# Recognizing a Charged Surface on Translation Initiation Factor IF-1

A site rich in arginine and lysine poses an awkward chemical problem: its side chains are flexible and well hydrated, and a partner must compensate for the water it displaces. On translation initiation factor IF-1 from Mesangiospermae, such residues share a surface with acidic groups, tyrosines and a methionine. The partner considered here is a helical minibinder of 68 residues. All structures and effects described come from computation rather than experiment.

Target sequence: MKEQKIIYEGLITDALPNGMFQVRLDNEDLVLGYISGKIRRSFIRILLGDRVKIEVSRYDSTKGRIIFRLPPKDSKRIKDSKDTKDSKD

Starting binder sequence: SEEAAYERFDEAMKEAIPVISRRVRRLRASRRERIAIIEEYFEENPDIRRTLEKHGAFPTLYEMFLSQ

This is the structural model for those sequences.
Amino acid sequence: MKEQKIIYEGLITDALPNGMFQVRLDNEDLVLGYISGKIRRSFIRILLGDRVKIEVSRYDSTKGRIIFRLPPKDSKRIKDSKDTKDSKD
Amino acid sequence: SEEAAYERFDEAMKEAIPVISRRVRRLRASRRERIAIIEEYFEENPDIRRTLEKHGAFPTLYEMFLSQ
């Protein structure tokens, strides 16, 4: 590979048409990702709120290829983060 | 086979996206210009066009460049 790619971790923050997703990387950058052929072949469903690994080219950091669905962390859910603040804001 | 289809989809996307992205970014292309850039790329690369069309990737590619 003459083109370097960097693998980031991030959160699916929006599901778009045609197998596209908005991914917020752990560094807070936003990336549009498409599902890799490997994930399509494995019939893994990517849903809003999932954590993923996304491959991003150095030449266009706004777009990437979602290559892996990460398991959820047991102590860090988006809903728990919001609910720990008095429950009923 | 279906495995080969998904690998060809990945390879075609990985080849097309950097080229189209560079052109869009360099020209600061409008939405109309992005459509023209994608169509021009397909005229220059008929094998990639056919692969993406056959495997249903046109909507994905257009969405990637036109959704913003």
């Amino acid at each position: 590979m003459k083109e370097q790619k960097i693998i980031y971790e991030g959160l699916i923050t929006d599901a778009l048409p045609n197998g596209m997703f908005q991914v917020r990387l752990d560094n807070e950058d936003l990336v549009l990702g498409y599902i890799s052929g490997k994930i399509r072949r494995s019939f893994i469903r990517i849903l809003l709120g999932d954590r993923v690994k996304i491959e991003v080219s150095r030449y266009d950091s706004t777009k990437g290829r979602i290559i892996f669905r990460l398991p959820p962390k047991d102590s860090k859910r988006i809903k728990d983060s919001k609910d720990t603040k008095d429950s009923k804001d | 086979s279906e495995e080969a289809a998904y690998e060809r989809f990945d390879e075609a996307m990985k080849e097309a996206i950097p080229v189209i992205s560079r052109r869009v970014r360099r020209l600061r292309a409008s939405r109309r210009e992005r459509i023209a850039i994608i169509e021009e790329y397909f005229e220059e690369n008929p094998d990639i066009r056919r692969t993406l069309e056959k495997h249903g990737a046109f909507p994905t590619l257009y969405e990637m460049f036109l959704s913003q």

The binder's helix 1 runs from target R40 and R41, past Y34 and R65, to the target loop bearing Y59 and D60. Helix 4 faces target N18, M20 and K63. Each variant is made from, and compared with, the incumbent, the best design so far.

## 1. E63G

E63G ranks far higher than the starting design. In helix 4, the glutamate rests against target P17 and M20, whereas glycine only grazes M20 and L32. Binder T60 moves from target M20 to Y34, while binder E3 and F9 lose packing against target R41 and Y34, respectively. Removing a carboxylate from nonpolar surroundings plausibly lets the helix settle better. This variant becomes the incumbent.

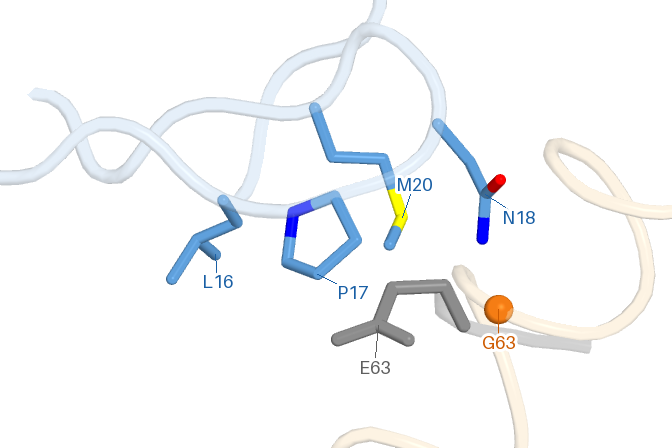
E63G near target L16, P17, N18 and M20, with the old side chain gray, the new residue orange and the target's residues blue. Only one of the repeated predictions is pictured each time, with dashes for its possible hydrogen bonds; the text goes by what most predictions agree on, which may be fewer bonds.

## 2. E2F+I17M+T60R

The predicted effect of E2F+I17M+T60R is strongly negative. In the incumbent, binder I17 and T60 both lie against target Y34, T60 hydrogen-bonds to the backbone of target N18, and binder E2 merely brushes target R41. The variant cannot be placed reliably. Longer side chains may fit poorly around Y34, but no single edit can be blamed.

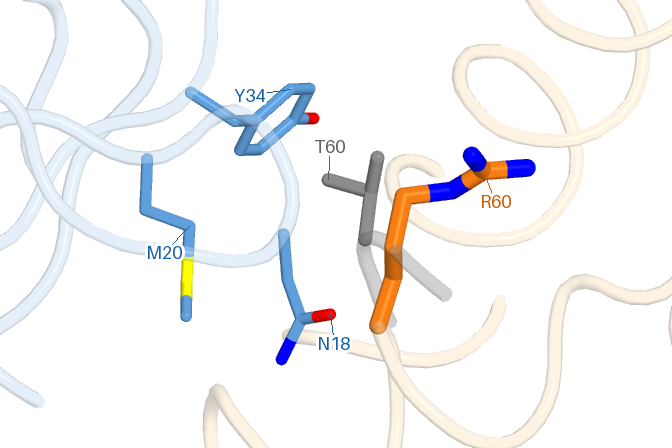
T60R beside target N18, M20 and Y34.

## 3. M13V

M13V underperforms in silico by a wide margin. The methionine extends from helix 1 to the ring of target Y34, and with valine no dependable binding geometry emerges. Valine is also hydrophobic, but it is shorter, branched near the backbone and less suited to a helix, so it probably cannot reproduce that contact.

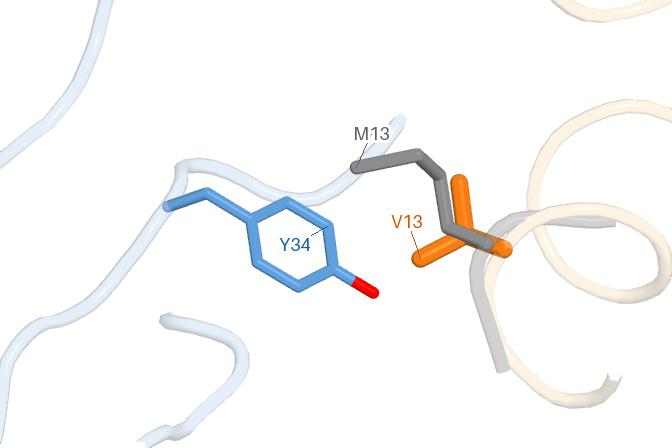
M13V and target Y34, with the variant superimposed on the incumbent's pose.

## 4. E3D+R25H

E3D+R25H is predicted to be roughly neutral. Binder D3 forms a salt bridge with target R41, which the glutamate only skims, and binder F9 regains contact with target Y34. Farther along helix 1, histidine gives up the arginine's hydrogen bond to the backbone of target Y59 and its contact with D60. Gain and loss may cancel, or both may be minor. The incumbent stays.

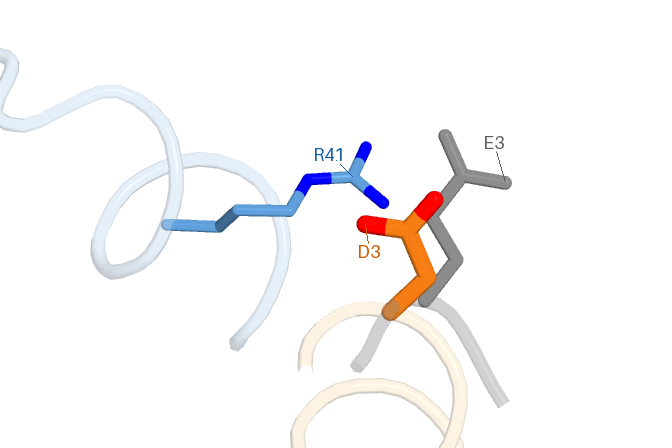
E3D next to target R41.

## 5. F9N+R25Y+T60S

F9N+R25Y+T60S ranks far lower. The edits remove the phenyl ring lying against target G37 and R40, the arginine reaching target Y59 and D60, and the methyl group of the threonine beside target Y34. The modelled complex is too uncertain to show what replaces those contacts. Lost nonpolar surface is a reasonable explanation, although the effects cannot be separated.

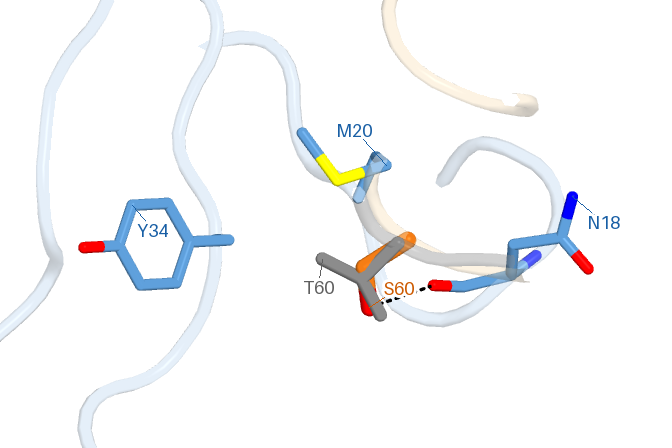
T60S with target N18, M20 and Y34.

## 6. D10F+R25A+H55S

D10F+R25A+H55S is predicted to be highly deleterious. Binder D10 ordinarily pairs with target R65 and accepts a hydrogen bond from the backbone of G37, and phenylalanine can do neither. Alanine lacks the reach of binder R25, while binder H55 bonds to target R40 through its backbone, which serine retains. The lost carboxylate is a likely contributor, but the variant yields no trustworthy pose to confirm this.

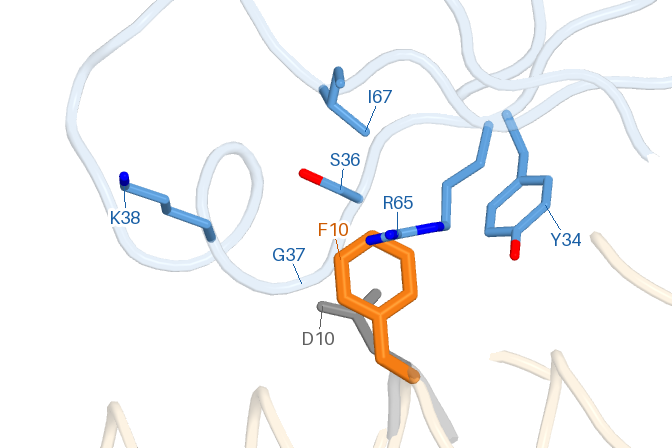
D10F overlaid on the incumbent's pose, near target Y34, S36, G37 and R65.

## 7. I17T

With I17T, the design ranks much lower. Isoleucine presents a hydrocarbon surface from helix 1 to target Y34, whereas the threonine variant has no well-defined placement. Threonine keeps the branching but is smaller and carries a hydroxyl, which suggests that this contact depends on nonpolar bulk.

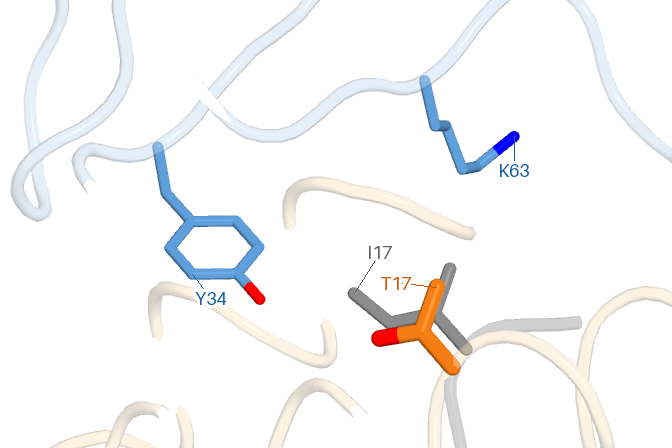
I17T beside target Y34 and K63.

## 8. D10Y+F65Q

D10Y+F65Q has a large negative predicted effect. Tyrosine cannot reproduce the aspartate's salt bridge to target R65, and glutamine replaces a helix 4 ring that leans on target K63. How the variant would sit is unresolved. The result again fits a need for aspartate at binder position 10, though F65Q may share responsibility.

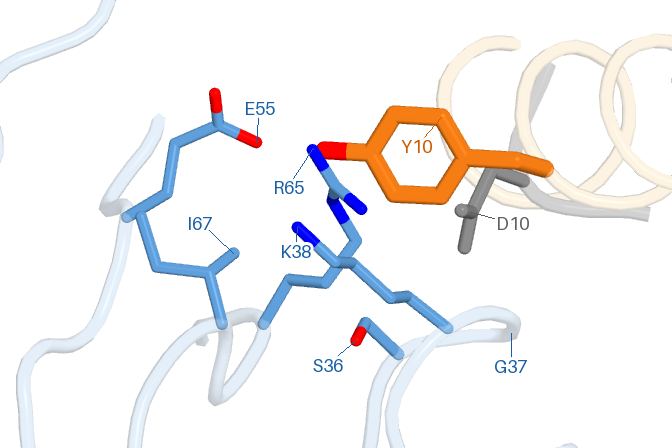
D10Y superimposed on the incumbent's pose, near target S36, G37, E55 and R65.

## 9. Y6D+P18A

Y6D+P18A greatly outperforms the incumbent in silico. Binder D6 loses the tyrosine's contact with target R40 but stays against G37 and forms a salt bridge with R41. Binder A18 meets target Y59, and binder K14 leaves the like charge of target R65 to pair with target E55. Replacing a proline may also regularize helix 1, although neither edit is tested alone. Both are carried forward.

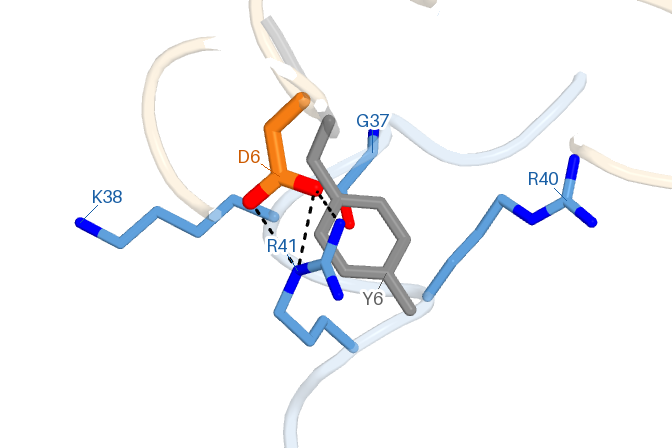
Y6D among target G37, K38, R40 and R41.

## 10. F9D+R22E+P59L

F9D+R22E+P59L ranks far below the new incumbent. Where binder F9 covers target G37 and R40, aspartate hardly reaches R40. Binder E22 loses the arginine's contact with target Y59, while binder L59 still touches target N18. The hydrogen bond from the backbone of binder H55 to target R40 also disappears. A complementary charge near R40 apparently does not make up for the combined losses.

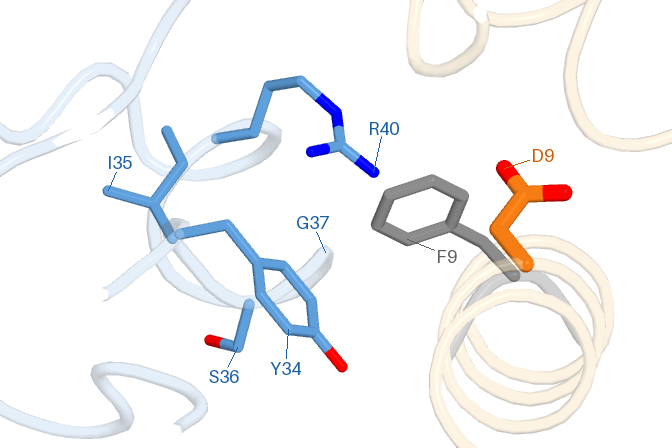
F9D with target Y34, I35, S36, G37 and R40.

## 11. D6Y+Y41F+H55F

The predicted effect of D6Y+Y41F+H55F is positive. Restoring binder Y6 trades the salt bridge for ring contact across target G37, R40 and R41. In helix 3, F55 keeps the backbone hydrogen bond to target R40, and in helix 2, neither Y41 nor F41 engages the target consistently. Binder M64 loses contact with target G33.

These contacts do not clearly explain the gain, which might arise within the binder's own fold. The result also cautions against crediting Y6D for the earlier improvement. All three edits enter the incumbent.

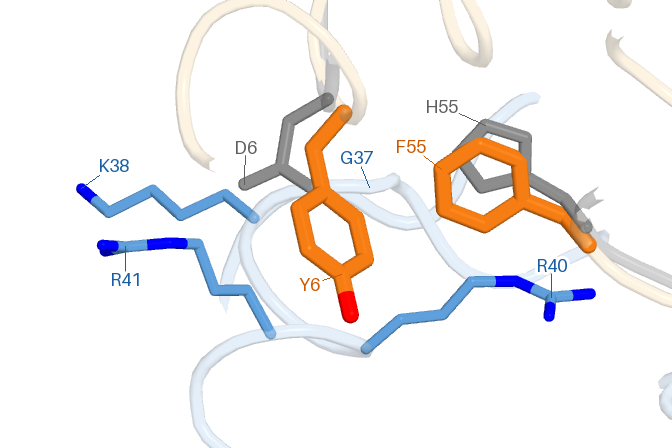
D6Y and H55F near target G37, K38, R40 and R41.

## 12. E3A+D10L

E3A+D10L underperforms severely in silico. Alanine shortens a side chain that touches target R41, and leucine removes the carboxylate that engages target G37 and R65. No convincing complex is predicted. Leucine branches much as aspartate does, so shape alone seems insufficient at binder position 10, with the caveat that E3A accompanies it.

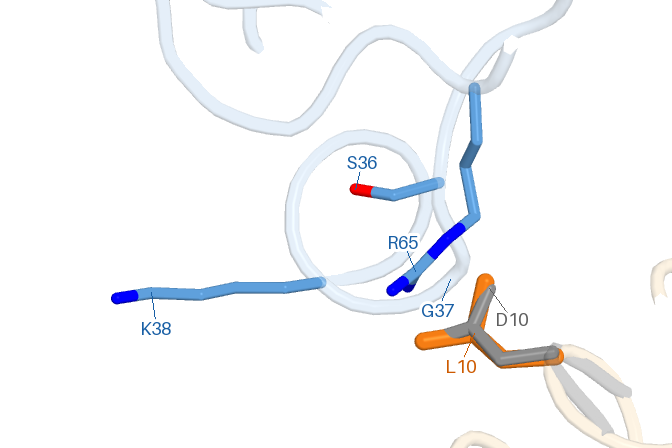
D10L laid over the incumbent's pose, with target S36, G37, K38 and R65.

## 13. E3H+M64Q+F65W

E3H+M64Q+F65W is predicted to be strongly deleterious. Binder H3 and W65 keep their predecessors' contacts with target R41 and K63, respectively. Binder Q64 hydrogen-bonds to target K63 and the backbone of T62, but abandons the methionine's contacts with M20 and Y34.

The binder shifts, gaining contacts through its T60 and L61 while its F9, F55 and P59 lose interactions with target G37, R40 and N18, respectively. The new polar bonds seem a poor exchange for the original packing, although the bulkier tryptophan could also drive the shift.

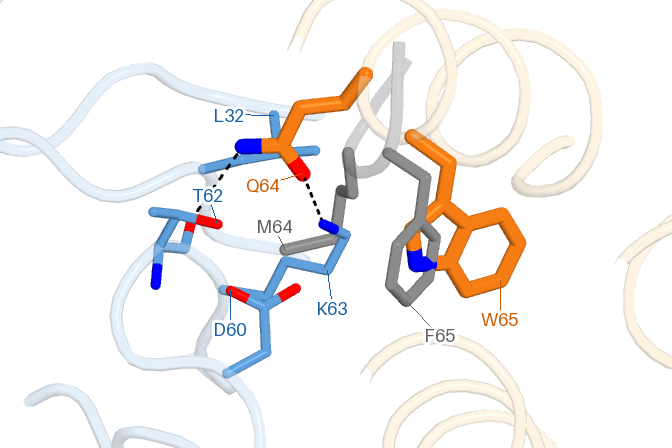
M64Q and F65W near target L32, D60, T62 and K63, with the incumbent superimposed on the variant's pose.

## 14. D10P

D10P ranks far lower. The aspartate's links to target G37 and R65 are unavailable to proline, and the variant's position on the target is uncertain. Proline may also distort helix 1, so even this single edit does not isolate charge. Still, every replacement tried here lacks the carboxylate, and each belongs to a variant that ranks much lower.

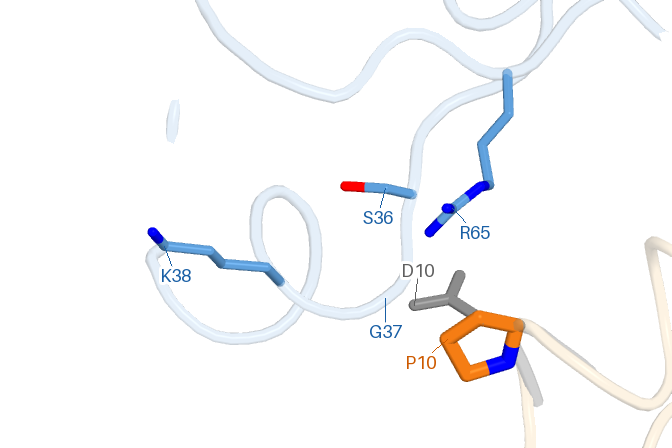
D10P placed on the incumbent's pose, beside target S36, G37, K38 and R65.

## 15. F9R

For F9R, the predicted effect is sharply negative. Phenylalanine lies against target G37 and R40, while arginine gives no reliable docked arrangement. Repulsion from R40 is plausible, but the variant containing F9D also ranks far lower, so loss of the nonpolar ring is the simpler shared explanation.

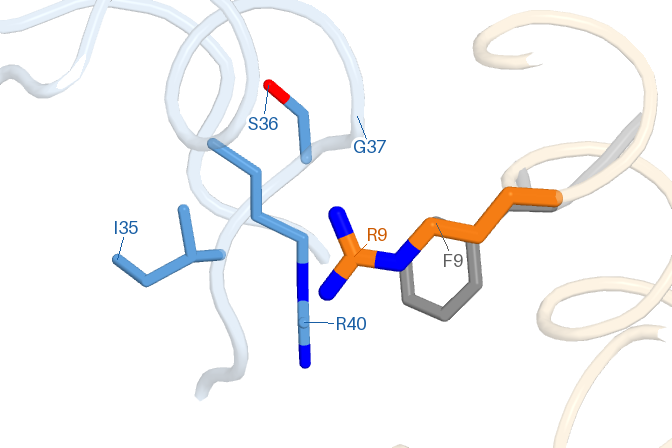
F9R overlaid on the incumbent's pose, with target I35, S36, G37 and R40.

## 16. S21Y

S21Y underperforms the incumbent in silico. Serine in helix 1 hydrogen-bonds to target D60, whereas tyrosine touches it without that bond. Binder A18 also loses contact with target Y59, and binder K14 approaches the like charge of target R65. The ring probably carries its hydroxyl too far out to stand in for serine, which is retained.

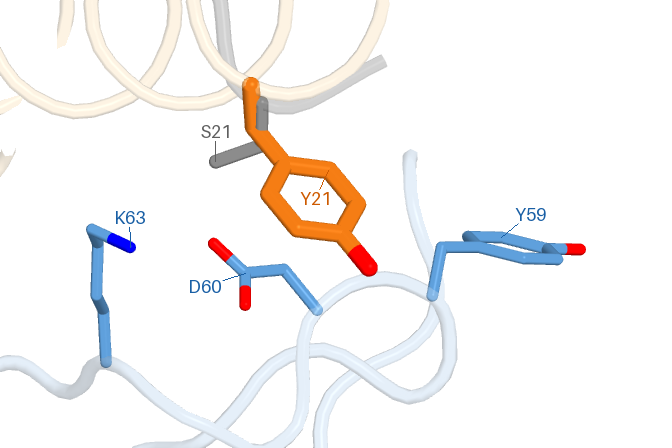
S21Y near target Y59, D60 and K63.

## 17. A57S

A57S ranks about level with the incumbent. Alanine in helix 4 scarcely meets target R40, while serine hydrogen-bonds to it. The new bond may only repay the cost of displacing water, or it may be offset as binder K14 draws near target R65. The edit is not carried forward.

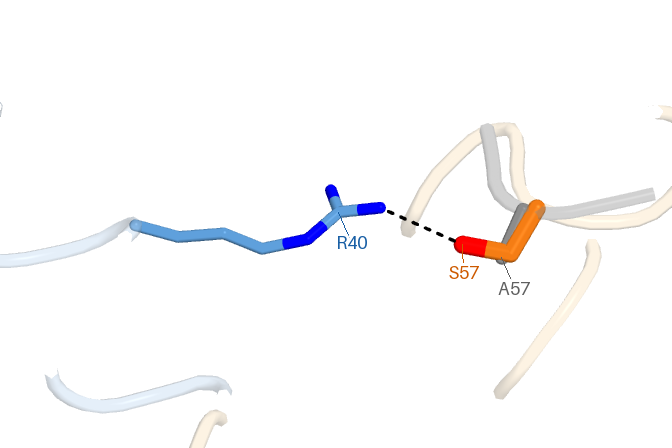
A57S beside target R40.

## What the target asks of a binder

The best design overall is variant 11, which ranks far higher than the start and has a confidently predicted interface. Its net edits are P18A+Y41F+H55F+E63G.

Final binder sequence: SEEAAYERFDEAMKEAIAVISRRVRRLRASRRERIAIIEEFFEENPDIRRTLEKFGAFPTLYGMFLSQ

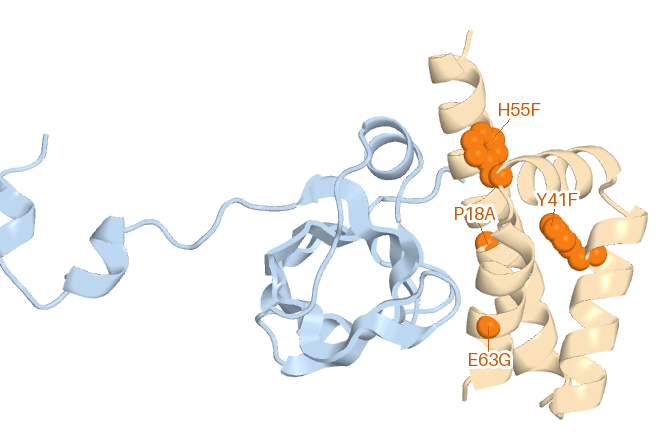
The final complex, with the target pale blue, the binder pale orange and the side chains that differ from the start shown as orange spheres.

The predictions favor nonpolar packing around target Y34, supplied by binder M13, I17 and M64, and an aromatic ring at binder position 9 against target G37 and R40. Single edits support the choices at 9, 13 and 17, while the case for M64 rests on a combined variant. Binder Y6 and F65 extend the packing to target R41 and K63, although position 6 also accommodates aspartate.

The favored polar side chains are short: binder D10 for target R65 and the G37 backbone, binder S21 for target D60 and, less certainly, binder T60 for the backbone of target N18. Glycine is strongly preferred to glutamate at binder position 63. Binder A18, F41 and F55 belong to higher-ranking combinations, but their separate contributions are unknown.

The predictions argue against charge at binder position 9, smaller side chains at 13 or 17, loss of the carboxylate at 10 and bulk at 21. Extra polar bonds from positions 3 and 57 bring no evident net gain in the variants tried, and those from position 64 do not rescue a variant that gives up its packing against target M20 and Y34.